# Fitting an antibody Fv to an SCP2 domain

The starting design is an antibody Fv, with a heavy chain (HC) and a light chain (LC), set against an SCP2 domain-containing protein from Alphaproteobacteria. Every structure and every judgment of binding here is computed, and none is measured.

Target sequence: MTLRSLADLVNDDVALVRRGRYLSTSFIVGIGKDDWLVTVENGKIADVKTPPPLMASSAFAIRASKSVWDALWKPFPAPGYHDIFAMTKSGEMTIDGDLYPMMANLQYLKDILAAPRGNS

Starting design: VH: EVQLVESGGGLVQPGGSLRLSCAASGFEYDIEVDHWVRQAPGKGLEWVASIFYQLGLIYYADSVKGRFTISADTSKNTAYLQMNSLRAEDTAVYYCARYVYDDEDGELREYWGQGTLVTVSS VL: DIQMTQSPSSLSASVGDRVTITCRASQSVVPNAAWYQQKPGKAPKLLIYSDSNLYSGVPSRFSGSRSGTDFTLTISSLQPEDFATYYCQQYFSLSQTFGEGTKVEIK

Structure prediction before any mutation:
Amino acid sequence: MTLRSLADLVNDDVALVRRGRYLSTSFIVGIGKDDWLVTVENGKIADVKTPPPLMASSAFAIRASKSVWDALWKPFPAPGYHDIFAMTKSGEMTIDGDLYPMMANLQYLKDILAAPRGNS
Amino acid sequence: EVQLVESGGGLVQPGGSLRLSCAASGFEYDIEVDHWVRQAPGKGLEWVASIFYQLGLIYYADSVKGRFTISADTSKNTAYLQMNSLRAEDTAVYYCARYVYDDEDGELREYWGQGTLVTVSS
Amino acid sequence: DIQMTQSPSSLSASVGDRVTITCRASQSVVPNAAWYQQKPGKAPKLLIYSDSNLYSGVPSRFSGSRSGTDFTLTISSLQPEDFATYYCQQYFSLSQTFGEGTKVEIK
């Protein structure tokens, strides 16, 4: 399970790109021991790298174990595992960094991070 | 007109309890977070507690953990701060602050109430 | 908690002066900063968030910057309405701390 196809999964969805149109930032997705750097420009995925380049900056990070991400990405996730913010509430996902861009774009982030669900 | 109004302040003895309310009106947006911030007379600002609605997270300053509880009743558009085991050093004006996001123009907006005074003295 | 050491605690300035206020975070993990203005008897007002982003409706004479764990608020040309107390605020992993404040007074 990876984020390698994230640009393809997101960038052709006009409504999803429009939802994120005010977001331009980079952020970390932590999948177990592996960090992925995701760069967004006006709602489009501009780049996805793993590992992040040395000295790369990011605005915020969302981290969980691989098994938590796998539960989210199942075709039919169990209740409480289909929504990343249900997992932040339970403590199975953690959040670090600048909350302002995150708070302004919660639905967009929820949707793009669920996008791999169709790719498993 | 967007408005936050704090209430429930007053005089209380040490060891007592108060419940503060932050009533909101005129908000047409999804609420991101509510904060409680206090200011002792003649002193600086001190963050007290936050409720992050969409994240499902609640955080407290170390000085109030175990004594204060932040909560909300979304049907009444009201946030609460339950304050137990009050001490003299809890004497302050208590402000509520709210962050909302307007998807139509892409602005994150911050609102503050005018504060309610809590005095803890024997 | 991350402590914010704000300096100076007070300063005197004239209208038109350039004013600089600093905060230093106590921790090697770098937080983000916001800056607030407060006038006596009033609630604080947000000026700057995410280190350098100007809040909507705030005059462009206000700016913020960061170098490592040092955060700076600058008022490029002080106006009469800018005499107030200024606070930095850090946030990291959802916890928050205010600096002790800087009172800007008329010289």
């Amino acid at each position: 399970m990876t984020l390698r196809s994230l640009a393809d999964l997101v960038n052709d969805d006009v409504a999803l790109v429009r939802r994120g149109r005010y977001l331009s930032t980079s952020f970390i997705v932590g999948i177990g021991k592996d960090d992925w750097l995701v760069t967004v420009e006006n709602g489009k995925i501009a780049d996805v790298k793993t590992p992040p380049p040395l000295m790369a900056s990011s605005a915020f990070a969302i981290r969980a174990s691989k098994s938590v991400w796998d539960a989210l990405w199942k075709p039919f996730p169990a209740p409480g595992y289909h929504d990343i913010f249900a997992m932040t509430k339970s403590g199975e996902m953690t959040i670090d960094g600048d909350l302002y861009p995150m708070m302004a774009n919660l639905q967009y982030l929820k949707d793009i991070l669920a996008a791999p669900r169709g790719n498993s | 007109e967007v408005q936050l109004v704090e209430s429930g302040g007053g005089l209380v003895q040490p060891g007592g309890s108060l419940r503060l309310s932050c009533a909101a009106s005129g908000f047409e947006y999804d609420i991101e977070v509510d904060h409680w911030v206090r200011q002792a007379p003649g002193k600086g600002l001190e963050w007290v507690a936050s409720i992050f609605y969409q994240l499902g997270l609640i955080y407290y300053a170390d000085s109030v953990k175990g004594r204060f509880t932040i909560s909300a009743d979304t049907s009444k558009n009201t946030a609460y701060l339950q304050m137990n085991s009050l001490r003299a050093e809890d004497t302050a004006v208590y402000y509520c602050a709210r962050y909302v996001y307007d998807d139509e123009d892409g602005e994150l907006r911050e609102y503050w109430g005018q504060g309610t005074l809590v005095t803890v003295s024997s | 908690d991350i402590q914010m050491t704000q300096s100076p605690s007070s300063l005197s300035a004239s209208v038109g002066d350039r004013v600089t206020i600093t905060c230093r975070a106590s921790q090697s993990v770098v937080p983000n900063a916001a800056w607030y203005q407060q006038k006596p008897g009033k609630a604080p007002k947000l000026l700057i968030y995410s280190d350098s982003n100007l809040y909507s409706g705030v005059p462009s004479r206000f700016s913020g910057s960061r170098s490592g764990t040092d955060f700076t608020l600058t008022i490029s040309s002080l106006q009469p309405e800018d005499f107030a107390t200024y606070y930095c605020q850090q946030y990291f992993s959802l916890s928050q701390t205010f600096g002790e404040g800087t009172k800007v007074e008329i010289k």

Numbering runs sequentially along each chain, without an antibody numbering scheme.

The HC covers a mostly hydrophobic surface. HC Glu32, Val33 and Phe52 gather around target Met103, while HC Leu55 lies against target Phe85, Ile95 and Leu106. Both chains meet at target Tyr100, and the LC makes hydrogen bonds to target Asp96 and Asp98.

Each step makes one or more swaps in the reference, the best design so far, and is compared with it.

## Step 1: LC Leu94 to Ser

LC Leu94, in CDR-L3, rests against target Leu99. What happens when it becomes a small, polar serine?

The swap is predicted to be severely damaging, and the reference stands. The variant has no reliable placement on the target. Serine probably cannot replace a hydrophobic contact that this design leans on.

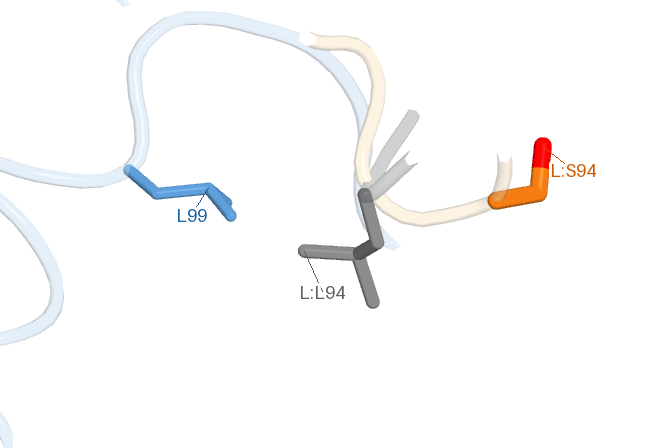
LC Leu94 to Ser near target Leu99, with the variant laid onto the reference pose, the old side chain gray, the new one orange and target residues blue. Each close-up shows one of several predicted models, with close polar atoms joined by dashes; the text goes by what most predictions agree on, which may be fewer bonds.

## Step 2: HC Tyr29 to Asp, HC Leu108 to Arg and LC Pro31 to Tyr

HC Leu108, in CDR-H3, lies against target Tyr100. HC Tyr29 in CDR-H1 and LC Pro31 in CDR-L1 make no lasting contact with the target. How do the three swaps fare together?

Predicted binding is greatly reduced, so none is kept. The complex has no dependable arrangement. A charged arginine may sit poorly where leucine met the aromatic ring, but any of the three swaps could be responsible.

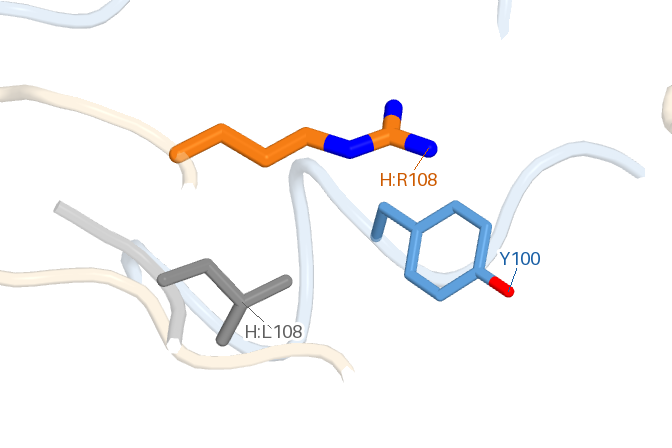
HC Leu108 to Arg, shown with target Tyr100.

## Step 3: LC Tyr49 to Glu

LC Tyr49 is a framework residue that also touches target Tyr100. Can glutamate take its place?

This swap is predicted to be highly damaging and is dropped. Again, the binder's position is uncertain. A plausible cause is the negative charge, placed against an aromatic ring and not far from the acidic target Asp98.

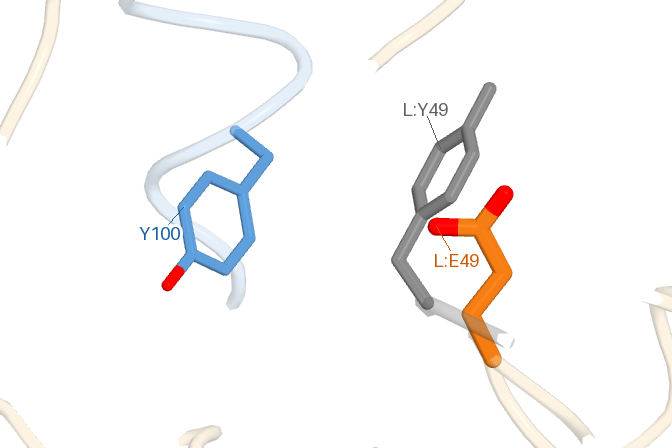
LC Tyr49 to Glu, shown with target Tyr100.

## Step 4: HC Glu32 to Lys, HC Asp105 to Ile and LC Tyr49 to Gln

HC Glu32, in CDR-H1, leans on target Met103. HC Asp105, in CDR-H3, only grazes target Tyr22, and LC Tyr49 meets target Tyr100. What follows from changing all three?

Predicted binding is improved, and this design becomes the reference. HC Lys32 keeps the contact with target Met103 and adds a hydrogen bond to its backbone. HC Ile105 still only grazes Tyr22, and LC Gln49 stays against Tyr100. Elsewhere, HC Leu108 reaches target Ala104, while LC Ser93 loses its hydrogen bond to target Asp96.

Lysine can donate a hydrogen bond to a backbone carbonyl, which glutamate normally cannot, but the credit belongs to the set. In this company, LC position 49 does without an aromatic ring, which hints that charge was the trouble in step 3.

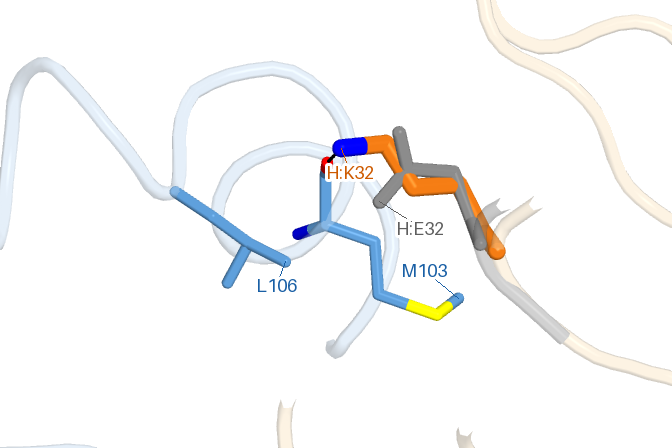
HC Glu32 to Lys, shown with target Met103 and Leu106.

## Step 5: LC Pro31 to Tyr

LC Pro31 still has no consistent partner on the target. What does tyrosine do here as the only swap?

Predicted binding is sharply reduced, and proline stays. No trustworthy pose emerges, and there is no lost contact to explain why. Proline restricts the backbone, so it may be holding CDR-L1 in a shape this particular design needs.

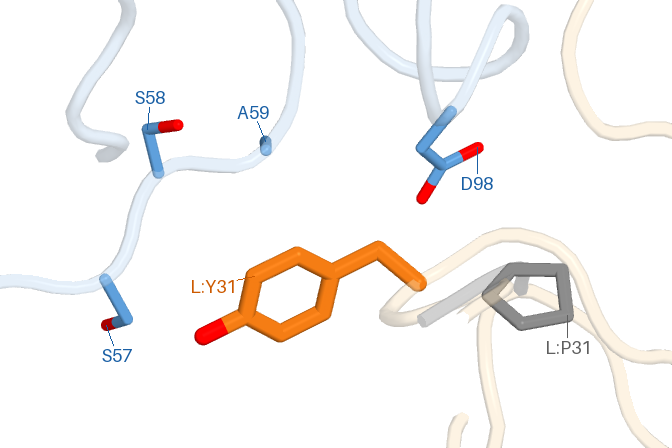
LC Pro31 to Tyr, with the variant laid onto the reference pose near target Ser57, Ser58, Ala59 and Asp98.

## Step 6: HC Gly106 to Leu

HC Gly106, in CDR-H3, just brushes Tyr22 in a target loop. What comes of giving it a leucine side chain?

The swap is predicted to be strongly damaging and is set aside. Yet the new leucine does settle against target Tyr22, and HC Leu55 picks up target Met102. The contacts do not explain the loss, a reminder that touching more of the target need not make a better design.

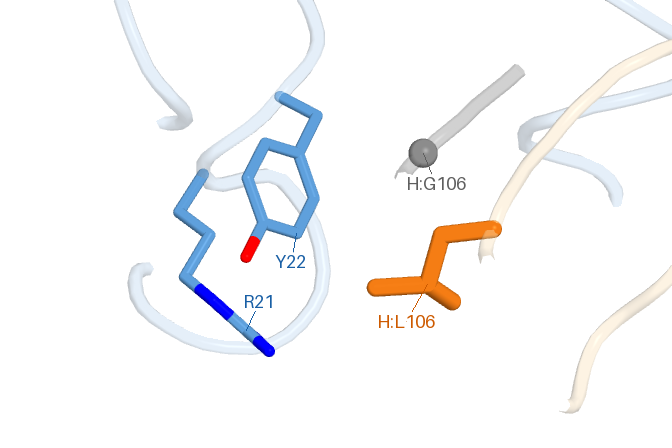
HC Gly106 to Leu, shown with target Arg21 and Tyr22.

## Step 7: LC Tyr91 to Lys

LC Tyr91, in CDR-L3, sits against target Tyr100. How does a flexible, positively charged lysine compare?

Lysine is predicted to be advantageous, and the variant becomes the reference. LC Lys91 keeps the contact with Tyr100. HC Leu55 gains target Met102, and LC Leu94 comes away from target Leu99, suggesting a small shift in how the binder sits. Lysine's hydrocarbon stem can lie along a ring, and its charge may suit the nearby target Asp98, although no salt bridge appears.

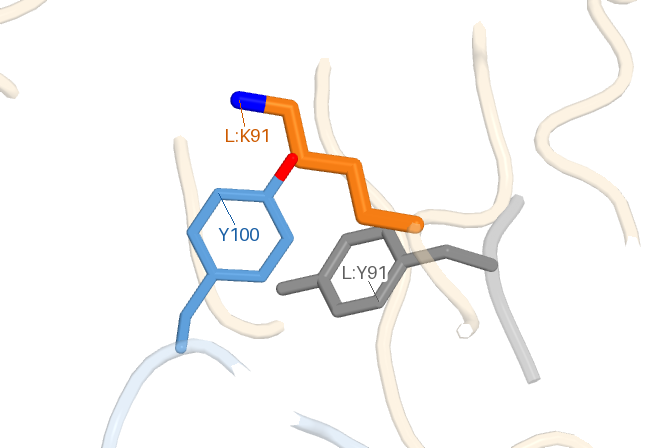
LC Tyr91 to Lys beside target Tyr100, with the old binder laid onto the new pose.

## Step 8: HC Gly106 to Trp

HC Gly106 remains in glancing contact with target Tyr22. How does tryptophan, the largest side chain, fare here?

Predicted binding is essentially unchanged, so the reference keeps glycine. The tryptophan lies against Tyr22, as leucine did in step 6. Bulk alone therefore seems an unlikely cause of that earlier loss, though the reference has changed in between. Neither way of covering Tyr22 brings a gain.

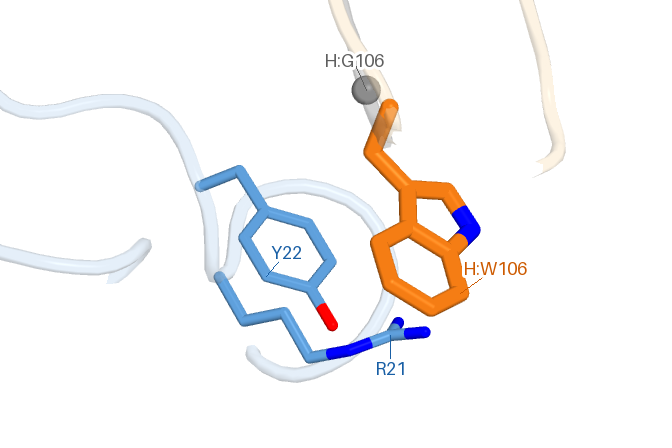
HC Gly106 to Trp, shown with target Arg21 and Tyr22.

## Step 9: HC Leu57 to Lys

HC Leu57, in CDR-H2, lightly touches target Ile95 and Leu99. What does lysine make of this spot?

Here the swap is predicted to be damaging, and leucine is retained. The lysine makes fuller contact with Ile95 but no longer touches Leu99. Its charge is probably a poor match for these hydrophobic neighbors.

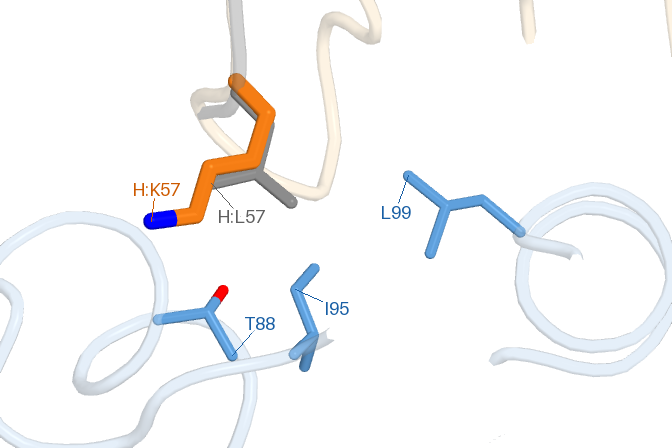
HC Leu57 to Lys, shown with target Thr88, Ile95 and Leu99.

## Step 10: LC Ser93 to Gln

LC Ser93, in CDR-L3, now forms a backbone-to-backbone hydrogen bond with target Gly97 and touches target Leu99. Does a longer polar side chain change the picture?

Predicted binding is reduced, so serine stays. Glutamine only skims target Gly97, Asp98 and Leu99, and the backbone bond is gone. HC Leu55 also loses target Met102, although HC Lys32 regains its hydrogen bond to the backbone of target Met103. A small side chain likely lets the two backbones approach closely.

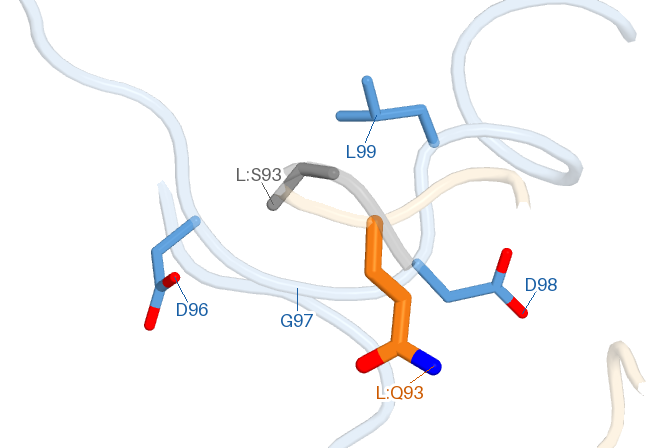
LC Ser93 to Gln, shown with target Asp96, Gly97, Asp98 and Leu99.

## Step 11: HC Leu55 to Trp

HC Leu55, in CDR-H2, nestles among target Phe85, Ile95, Leu99, Met102 and Met103, and its backbone forms a hydrogen bond with target Thr88. What does a larger hydrophobic residue do here?

Tryptophan is predicted to be severely damaging and is not adopted. The binder can no longer be placed with any certainty. Leucine probably fills this hollow already, leaving too little room for a rigid double ring.

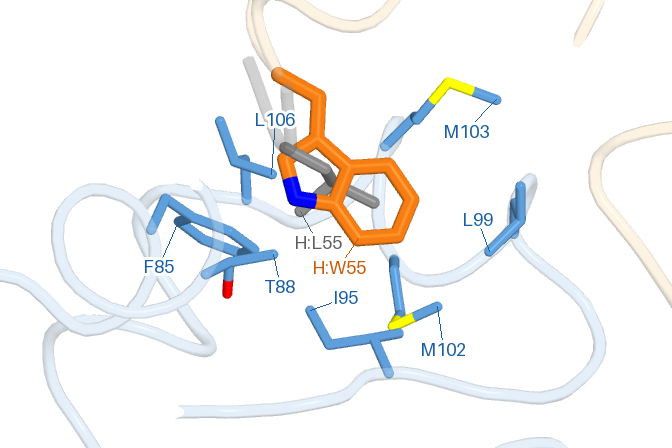
HC Leu55 to Trp, shown with target Phe85, Thr88, Ile95, Leu99, Met102, Met103 and Leu106.

## Step 12: LC Leu94 to Ser

In the present reference, LC Leu94 has no persistent contact with the target. How does the swap from step 1 play out in this setting?

Predicted binding is improved, and serine joins the reference. It makes no lasting contact either, so contacts do not account for the gain. The contrast with step 1 is easier to interpret: leucine then rested on target Leu99, and once that contact is gone, it may be free to change.

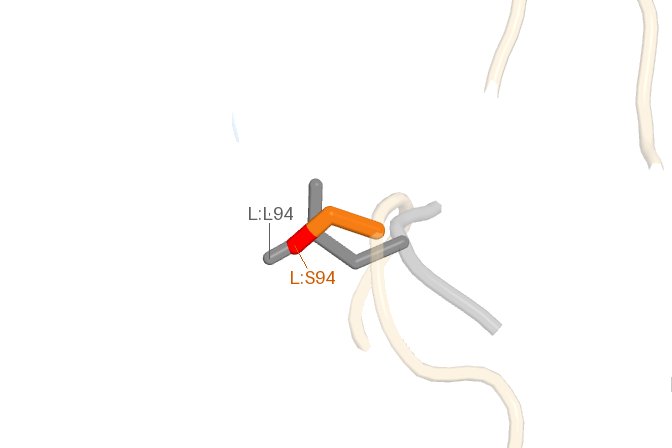
LC Leu94 to Ser, with no target residue close enough to be drawn.

## Step 13: LC Pro31 to Tyr

LC Pro31 now rests against target Gly97. What does tyrosine do in these surroundings?

The swap is predicted to be tolerated, with no clear gain, so proline remains. Tyrosine keeps the contact with Gly97. Compared with step 5, the interface may now depend less on proline's rigidity.

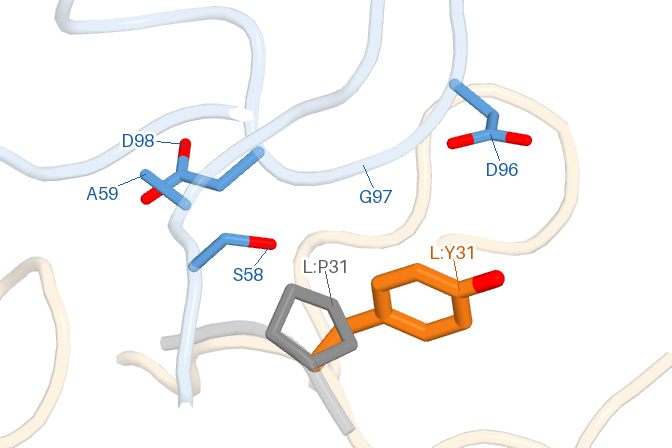
LC Pro31 to Tyr, shown with target Ser58, Ala59, Asp96, Gly97 and Asp98.

## Step 14: HC Ile105 to Arg

HC Ile105 has only a faint contact with target Tyr22. Does trading a hydrophobic side chain for a charged one matter here?

Predicted binding is about unchanged, and the reference keeps isoleucine. Arginine touches Tyr22 just as faintly. The position probably faces mostly solvent, where either chemistry can be accommodated.

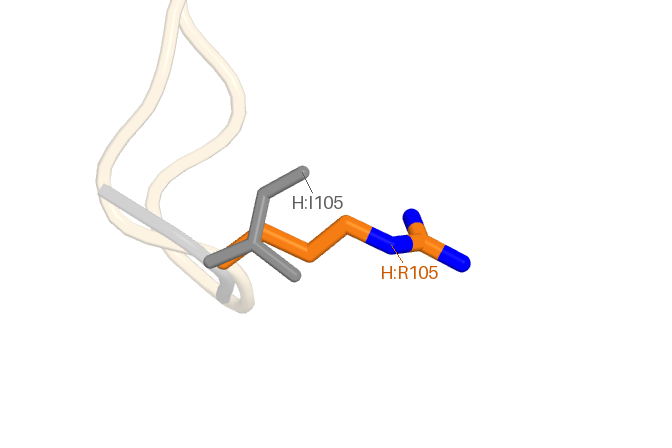
HC Ile105 to Arg, with no target residue near enough to be drawn.

## The resulting design

The best design is the reference from step 12. It carries HC Glu32 to Lys, HC Asp105 to Ile, LC Tyr49 to Gln, LC Tyr91 to Lys and LC Leu94 to Ser. Its predicted binding is greatly improved over the start, and its interface is modelled with confidence.

Final design: VH: EVQLVESGGGLVQPGGSLRLSCAASGFEYDIKVDHWVRQAPGKGLEWVASIFYQLGLIYYADSVKGRFTISADTSKNTAYLQMNSLRAEDTAVYYCARYVYDDEIGELREYWGQGTLVTVSS VL: DIQMTQSPSSLSASVGDRVTITCRASQSVVPNAAWYQQKPGKAPKLLIQSDSNLYSGVPSRFSGSRSGTDFTLTISSLQPEDFATYYCQQKFSSSQTFGEGTKVEIK

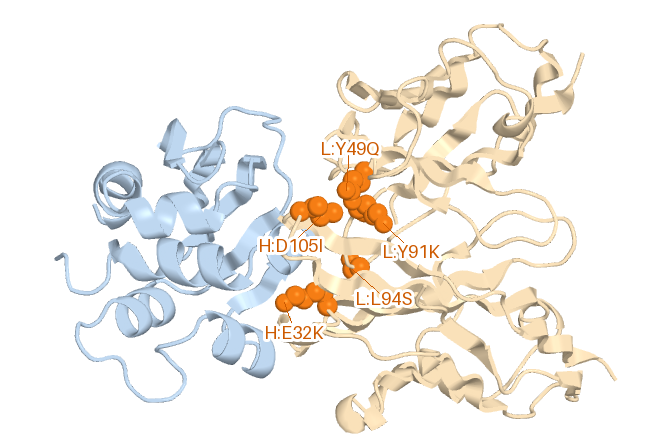
The whole final complex, with the target pale blue, the binder pale orange and the side chains that differ from the start as orange spheres.

## What this target wants from a binder

The predictions favor close hydrophobic cover of the helix bearing target Leu99, Met102 and Met103, together with nearby Phe85 and Ile95. HC Leu55 anchors this cover, helped by HC Val33 and Phe52, while HC Lys32 and Gln54 lie along target Met103 and Leu106. They disfavor tryptophan at HC 55 and lysine at HC 57.

Target Tyr100 is the other center, held by HC Tyr99, HC Leu108, LC Lys91 and a hydrogen bond from HC His35. Here the predictions favor lysine over tyrosine at LC 91, where it also touches target Asp98, and disfavor glutamate at LC 49. Along target Gly97 and Asp98, they favor compact polar residues: LC Ser93 for a close backbone approach and LC Asn32 for a hydrogen bond.

Added bulk toward target Tyr22 brings no predicted benefit and can be costly. Serine is favored at LC 94, but only in a design where leucine there no longer touches target Leu99, so a swap is worth judging afresh whenever its surroundings change.